# Substitutions in a nanobody designed against a 4'-phosphopantetheinyl transferase domain-containing protein

The target was a 4'-phosphopantetheinyl transferase domain-containing protein from Lachnospiraceae.

Target sequence (possibly a single domain): MGQAIRIYYAFCPQKAGTPGAYLTYQRKLADKILNHGFENMFQIGFDREKISKGKNGKPYWAGEGEIGFNVSNTNGLVACGISVRKKYGGFEIGVDAEKPRKVRMPVLRKCCSPEEISYILNGQAGSIEEIRGTEGGDGVGFKGIVELGEEGRQRFSQIWTLKESYIKMTGEGLAFPLQQVNFRIGKKIDGGFNITCSQPAFFAQRMVGGYWISVCANGQAEVVWKELSVDSLS

Starting nanobody (numbered sequentially along the chain): QVQLVESGGGLVQAGDSLRLSCAASGRTSSLREMGWFRQAPGKERERVASIRPAIGLTDYADSVKGRFTISRDNAKRTLYLQMNTLKPEDTAVYYCAAKDYSDDWYWGQGTQVTVSS

Predicted starting complex, target first:
């Protein structure tokens, strides 16, 4: 039996105003989601003033209670993971949520193993065929450019959110060699994925409303997923 | 903890090009994403382009696709926005921004770009 992790998430369509105002709105929404989860799991109110920063800026709860958390804000969705985090137990989590986006081959080669690239491309090639010429900017010969179709973008985002959830769990940040954390994806009957990773960590993920949400932990875990409505949060 | 300083703005004619620069200092190892935003007179601030600097994954607003290119020189800790085929509607204050692992954004002071007809 693993540690309990709750993943709370809420869809937050862009409202009137600027991207900067929207980003502020998302941070406040994350605080409300964290407060909901803190109250329901620990009977403790969330207080942003009680967040401290660890290695490479990873936030942690420094208030009362042994609470771990991690937040992912992406356009249209906020996801928060909450767990028990004993001060000396070392249980850490990372959460990442993203909607599929366009990607080109140099990006894939920089962050993905050949096996992962095969998985991503086997889903679909993009609607824009190889573009010959000087795009790429590295001063080296011809490179083909593949823009992924819908399934390829889905598979890339699936893999990418897993890698990001690992990085967020460890707190290593920008310098992390992404090609050292690699995944093999299998499907289960009835909604799950068999996720095998080159690093020793626990992973779970779910697709909700066109977003991949991935969670990583440095120990065995049981994940409960909870959708919240922004209108019901106060 | 992170300081961002823009440069390279100015007055140009429609059709011209400009390159904006953003020097980043401080705890730059905590940054996951960087980008450019702009705010025109009387309008709200909008995202122009973003990049995940470790791998070069980019995203662009539809209004600038094909004309603007975001890039990063990791060794110099400098973010760039190459703006080609400028139009009067590109007139705005342009801001450099960065997002850390708490998903909060840091902002620069902005640099003015003015494109005359």
């Amino acid at each position: 039996m693993g540690q309990a992790i709750r993943i709370y998430y809420a869809f937050c369509p862009q409202k009137a105003g600027t991207p900067g105002a929207y980003l502020t709105y998302q941070r406040k929404l994350a605080d409300k989601i964290l407060n909901h989860g803190f109250e329901n799991m620990f009977q403790i109110g969330f207080d942003r003033e009680k967040i401290s920063k660890g290695k490479n800026g990873k936030p942690y709860w420094a208030g009362e209670g042994e609470i771990g958390f991690n937040v992912s804000n992406t356009n249209g969705l906020v996801a928060c993971g909450i767990s028990v985090r004993k001060k000396y137990g070392g249980f850490e989590i990372g959460v990442d949520a993203e909607k599929p986006r366009k990607v080109r081959m140099p990006v894939l080669r920089k962050c993905c193993s050949p096996e992962e690239i095969s998985y991503i491309l086997n889903g679909q090639a993009g609607s824009i065929e190889e573009i010959r010429g000087t795009e790429g900017g590295d001063g080296v010969g011809f490179k083909g450019i593949v823009e992924l179709g819908e399934e390829g973008r889905q598979r890339f985002s699936q893999i990418w959110t897993l890698k990001e959830s690992y990085i967020k769990m460890t707190g290593e940040g920008l310098a992390f060699p992404l090609q050292q954390v690699n995944f093999r994806i299998g499907k289960k009957i009835d909604g799950g994925f068999n996720i095998t990773c080159s690093q020793p960590a626990f992973f779970a993920q779910r697709m909700v409303g066109g977003y991949w949400i991935s969670v990583c932990a440095n120990g065995q875990a049981e994940v409960v997923w909870k959708e919240l409505s922004v209108d019901s949060l106060s | 903890q992170v300081q961002l300083v823009e440069s390279g703005g100015g007055l140009v004619q429609a059709g011209d090009s400009l390159r904006l620069s953003c020097a980043a200092s401080g705890r730059t190892s905590s940054l996951r994403e960087m980008g450019w935003f702009r705010q025109a007179p009387g309008k709200e601030r909008e995202r122009v382009a973003s990049i995940r600097p470790a791998i070069g994954l980019t995203d662009y607003a539809d209004s600038v696709k094909g004309r603007f290119t975001i890039s990063r020189d990791n060794a110099k800790r400098t973010l760039y926005l190459q703006m080609n085929t400028l139009k009067p509607e590109d007139t705005a204050v342009y801001y450099c921004a960065a997002k850390d692992y708490s998903d909060d954004w840091y902002w620069g002071q902005g640099t003015q770009v003015t494109v005359s007809s």

All structures and effects came from computational prediction, and nothing was measured in a laboratory.

## Ala54→Val + Leu57→Phe

In the binder's CDR2, Ala54 grazed target Leu174, and Leu57 lay against target Arg101 and Val107. The pair was predicted to be harmless but no improvement, so the starting design remained the reference. Val54 rested on Leu174, and Phe57 additionally reached target Val103, Phe156 and Trp160. More hydrophobic contact was evidently not enough.

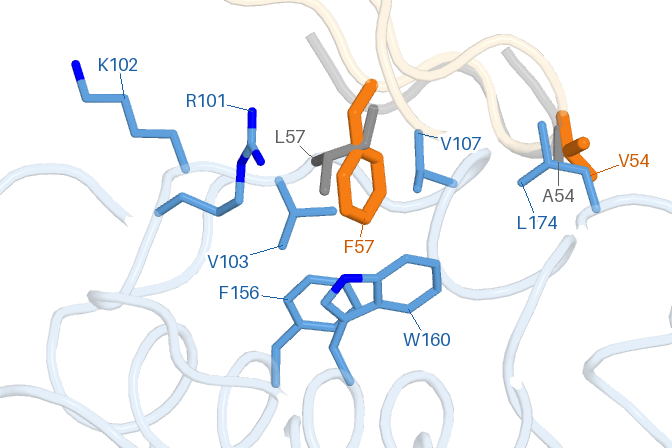
Leu57→Phe + Ala54→Val, with old side chains in gray, new ones in orange, and target residues including Val107, Trp160 and Leu174 in blue. Only one of the repeated predictions is pictured each time, with dashes for its possible hydrogen bonds; only those that persist from model to model count as bonds in the text.

## Ser30→Arg

Ser30 in CDR1 touched target Asn56. Arginine was predicted to be tolerated, without benefit, and was not kept. It also lay against Asn56. Salt bridges appeared from binder Asp103 to target Lys168 and from binder Asp104 to target Lys53, so the contacts left the neutral result unexplained.

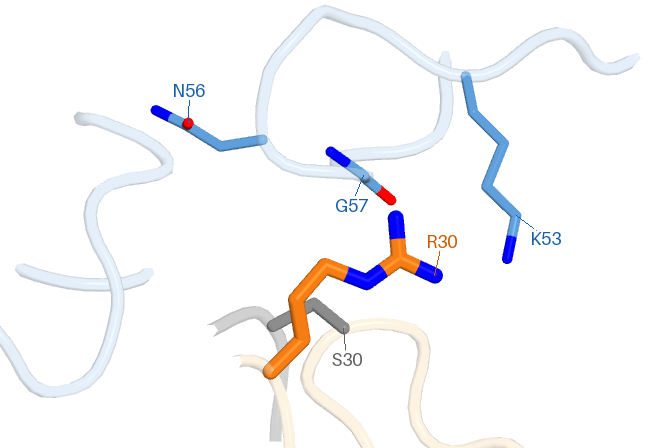
Ser30→Arg beside target Lys53, Asn56 and Gly57.

## Ser29→Leu + Pro53→Val

Ser29 in CDR1 hydrogen-bonded to target Asn56 and, backbone to backbone, to target Leu174, which Pro53 in CDR2 also touched. This mutant was a better predicted binder and became the reference. Leu29 gave up the Asn56 bond but kept the backbone bond, and Val53 stayed against Leu174. Among other additions, binder Asp104 paired with target Lys53. The loops may have settled more favorably, but neither substitution could be credited alone.

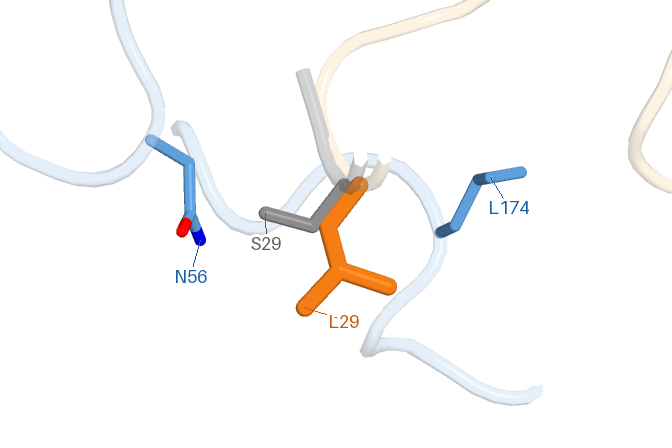
Ser29→Leu with target Asn56 and Leu174.

## Leu31→Ile + Ile55→Pro

Leu31 in CDR1 hardly reached target Leu174, while Ile55 in CDR2 sat against target Val107, Cys111 and Trp160. The result was a predicted loss, and the reference stood. Both positions kept their partners, so the contacts offered no explanation. Proline may have strained CDR2, or the branching of isoleucine may have disturbed CDR1.

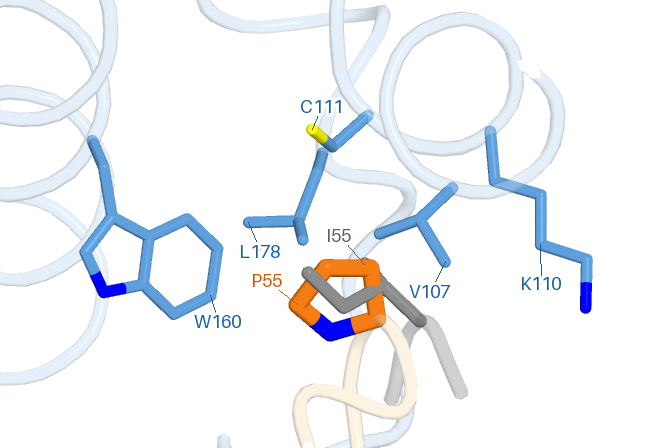
Ile55→Pro near target Val107, Cys111 and Trp160.

## Tyr101→Arg

Tyr101 in CDR3 lay across target Ile167, Lys168 and Gly173. Arginine was predicted to be severely damaging and was dropped. The binder could no longer be placed reliably, leaving its contacts unknown. Plausibly, the site suited a flat aromatic ring and disfavored a positive charge beside Lys168.

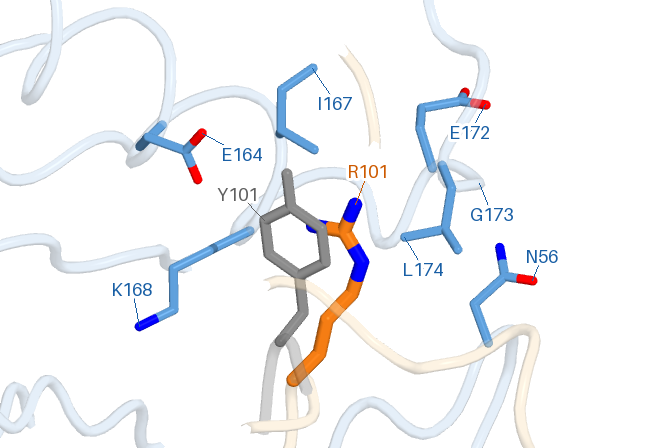
Tyr101→Arg among target Ile167, Lys168 and Gly173.

## Asp103→Glu

Asp103 in CDR3 touched target Ser72 and Asn73 and hydrogen-bonded to the latter's backbone. The substitution was predicted to stabilize the complex and joined the reference. Glu103 kept those contacts, reached target Val71 and formed a salt bridge with target Lys168. The extra methylene probably placed the same negative charge within easier reach of the lysine.

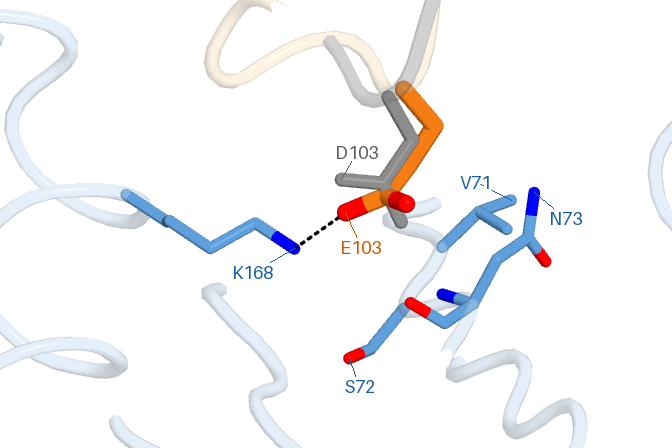
Asp103→Glu with target Val71, Ser72, Asn73 and Lys168.

## Ile55→Tyr + Trp105→Phe

Binder Ile55 contacted target Val107, Cys111 and Trp160, and Trp105 in CDR3 rested on target Leu23. Together the substitutions made a poorer predicted binder, and neither was kept. Tyr55 exchanged Val107 for target Leu178. Phe105 held Leu23 and added target Thr24, but binder framework residues Phe37 and Trp107 lost Leu23. Altered packing at either site could have been responsible.

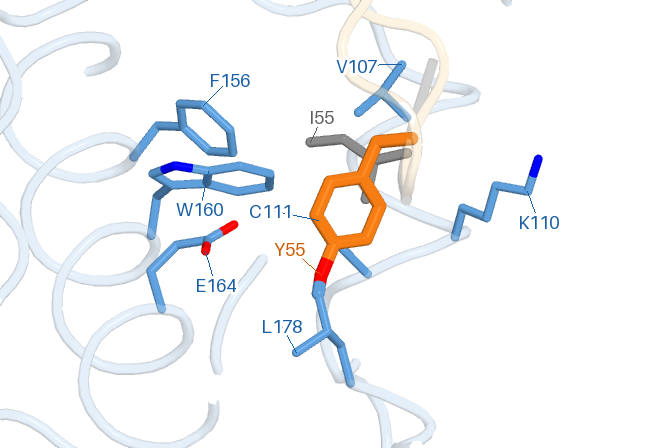
Ile55→Tyr near target Val107, Cys111, Trp160 and Leu178.

## Arg32→Glu

Arg32 in CDR1 formed salt bridges with target Asp96, Glu98 and Glu164. Reversing its charge brought a large predicted loss, so arginine stayed. Glu32 sat close to Asp96 and Glu164, and the backbone bond between binder Leu29 and target Leu174 disappeared. Attraction to this acidic cluster had most likely turned into repulsion.

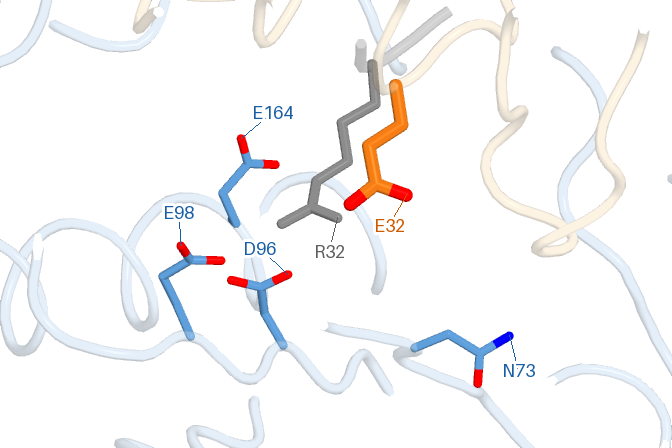
Arg32→Glu with target Asp96, Glu98 and Glu164.

## Lys99→Glu

Lys99 in CDR3 hydrogen-bonded to the backbone of target Asn73. Glutamate was predicted to be harmful and was not adopted. It found no lasting partner, and binder Phe37 and Trp107 left target Leu23. Unlike lysine, a carboxylate cannot donate a hydrogen bond to a backbone carbonyl, which may explain the cost.

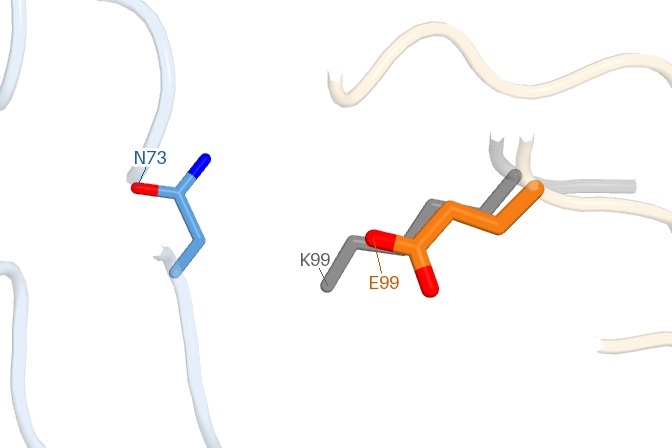
Lys99→Glu beside target Asn73.

## Val53→Ser

Val53 in CDR2 leaned on target Leu174. The serine mutant was a much poorer predicted binder and was set aside. Ser53 only brushed Leu174, and binder Leu29 lost its backbone bond to that residue. A nonpolar side chain here, whether valine or the original proline, seemed to help hold both loops against the leucine.

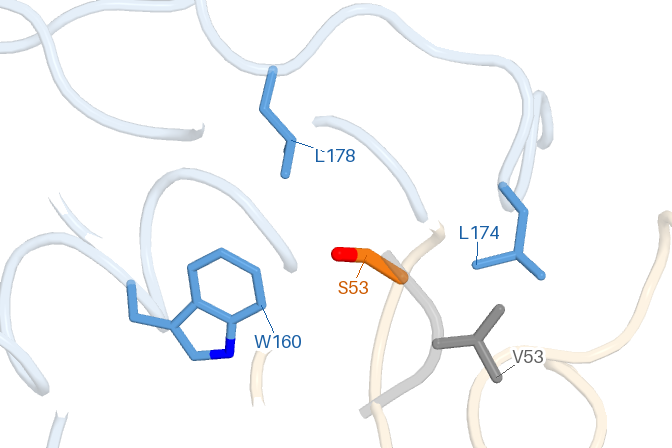
Val53→Ser near target Trp160, Leu174 and Leu178.

## Ala54→Arg

Ala54 in CDR2 made only glancing contact with target Leu174 and Leu178. Arginine was predicted to be advantageous and was carried into the reference. It lay against both leucines and hydrogen-bonded to the backbone of target Gly173 and Phe176, although binder Ile55 lost target Cys111. Its long aliphatic stem probably suited the leucines, while its tip supplied hydrogen bonds that the earlier valine could not.

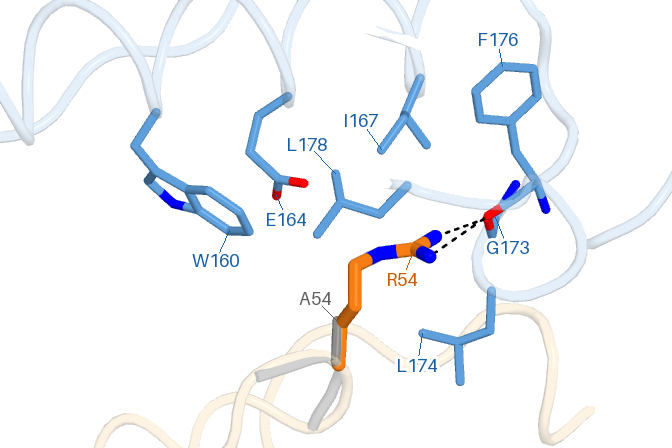
Ala54→Arg among target Gly173, Leu174, Phe176 and Leu178.

## Arg27→Tyr + Leu29→His

In CDR1, Arg27 touched target Asn56, while Leu29 lay against target Leu174 and shared a backbone bond with it. The pair was predicted to destabilize the complex, leaving the reference unchanged. Tyr27 gained hydrogen bonds to Asn56, and His29 kept the backbone bond but lost the packing. Binder Asp100 also lost its salt bridge to target Lys53. These losses may have outweighed the new bonds, though the two substitutions could not be separated.

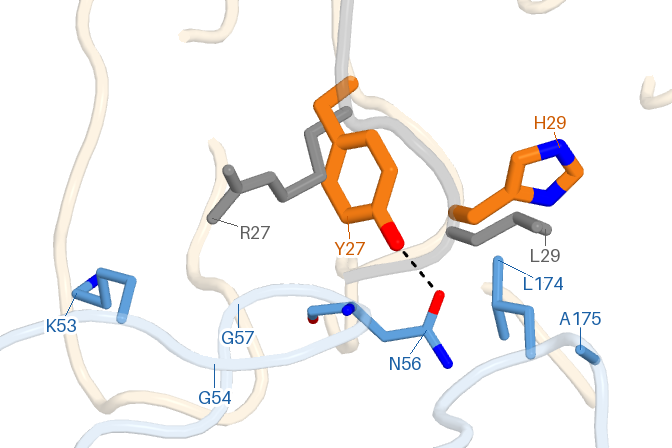
Leu29→His + Arg27→Tyr with target Lys53, Asn56 and Leu174.

## Ile55→Tyr

Binder Ile55 now rested on target Val107 and Trp160. Tyrosine alone was predicted to be very harmful and was discarded. It left both partners for target Lys110, Cys111 and Leu178, while binder Leu57 picked up target Phe156 and Trp160. The ring was probably too bulky for the space isoleucine filled. Because the reference had changed, the milder earlier loss did not show that Trp105→Phe had compensated.

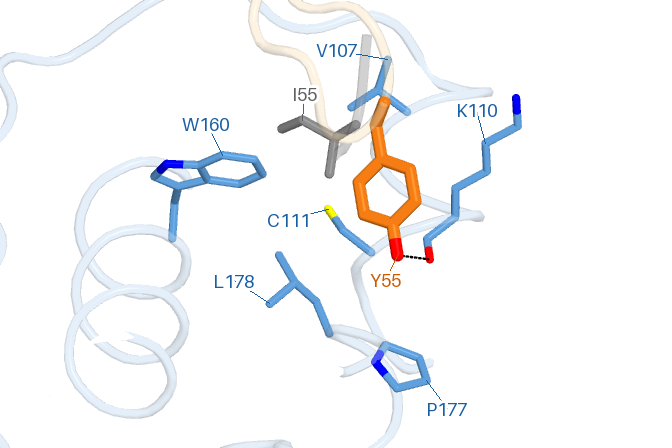
Ile55→Tyr among target Val107, Lys110, Cys111, Trp160 and Leu178.

## Asp104→Pro

Asp104 in CDR3 made salt bridges with target Arg48 and Lys53. A large predicted loss followed the substitution, and aspartate was retained. Pro104 had no persistent target contact, and binder Asp100 no longer paired with Lys53. Removing the charge was a likely cause, though proline may also have distorted the loop.

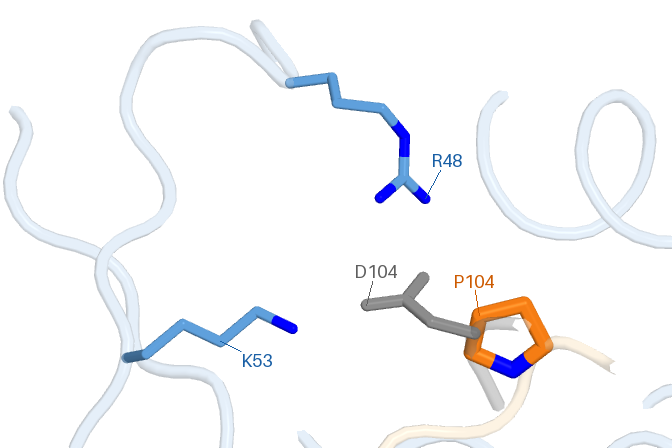
Asp104→Pro beside target Arg48 and Lys53.

## Arg54→Ile + Asp104→Ala

Binder Arg54 hydrogen-bonded to target Gly173 and Phe176 and touched target Leu174 and Leu178, while binder Asp104 paired with target Arg48 and Lys53. This mutant was a far poorer predicted binder and was not kept. Ile54 retained the leucines and made a backbone hydrogen bond to target Lys110, but the arginine's bonds were gone. Ala104 held no stable contact. Either set of missing polar interactions could have driven the loss.

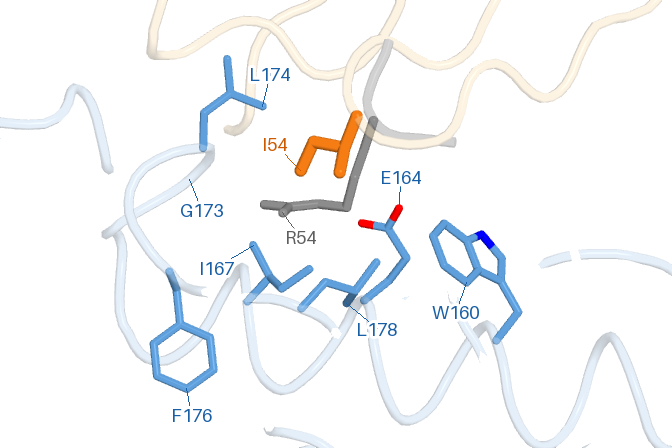
Arg54→Ile near target Gly173, Leu174, Phe176 and Leu178.

## Asp104→Leu + Trp105→Met

In CDR3, Asp104 bridged to target Arg48 and Lys53, and Trp105 lay on target Leu23. The combination was predicted to destabilize the complex greatly, and the reference stood. Met105 still touched Leu23, but Leu104 merely skimmed the target's Arg27. Salt bridges from binder Arg32 to target Glu98 and from binder Asp100 to target Lys53 also vanished. Every mutant lacking Asp104 showed a large predicted loss, suggesting that its charge mattered, although methionine may have contributed here.

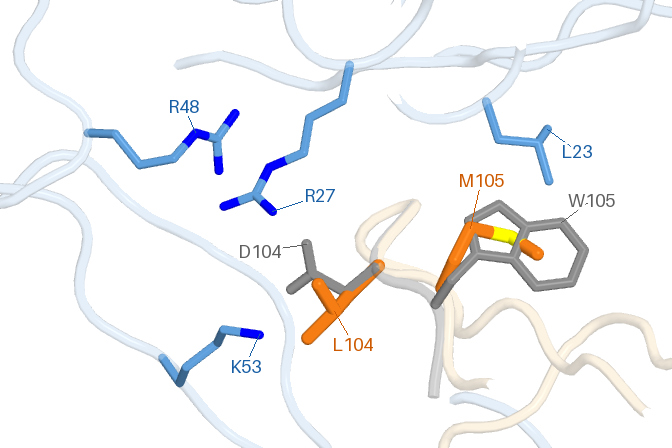
Asp104→Leu + Trp105→Met with target Leu23, Arg27, Arg48 and Lys53.

## Ser29→Leu + Pro53→Val + Ala54→Arg + Asp103→Glu

The best design carried these four substitutions. It was a far better predicted binder than the starting nanobody, and its interface was modelled with confidence.

Final sequence: QVQLVESGGGLVQAGDSLRLSCAASGRTLSLREMGWFRQAPGKERERVASIRVRIGLTDYADSVKGRFTISRDNAKRTLYLQMNTLKPEDTAVYYCAAKDYSEDWYWGQGTQVTVSS

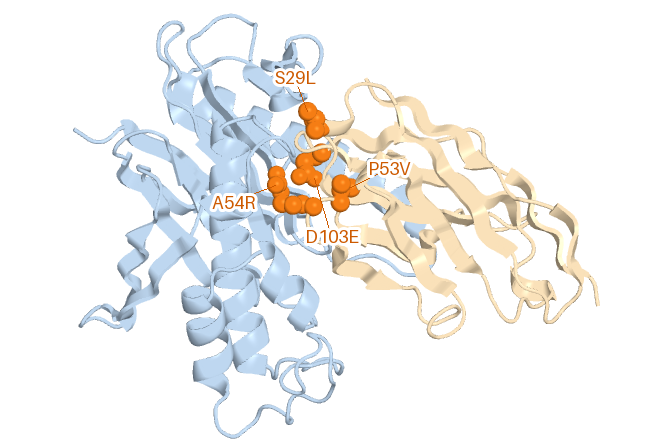
The whole final complex, with the target pale blue, the binder pale orange and the side chains that differ from the start as orange spheres.

## What this target wanted from a binder

The predictions favored charges matched to each part of the target. Binder Arg32 faced the target's acidic Asp96, Glu98 and Glu164, binder Asp104 met target Arg48 and Lys53, and a glutamate at binder position 103 reached target Lys168. They also favored long hydrogen-bond donors, binder Arg54 and Lys99, directed at the target's backbone.

For packing, the preferred binder residues were nonpolar Val53 and, less certainly, Leu29 against target Leu174, aliphatic Ile55 against target Val107 and Trp160, and aromatic Tyr101 over target Lys168 and Gly173.

In the binder, the predictions argued against acids at 32 or 99, serine at 53, tyrosine at 55, arginine at 101 and removal of the acid at 104. Extra contacts alone did not guarantee a predicted gain.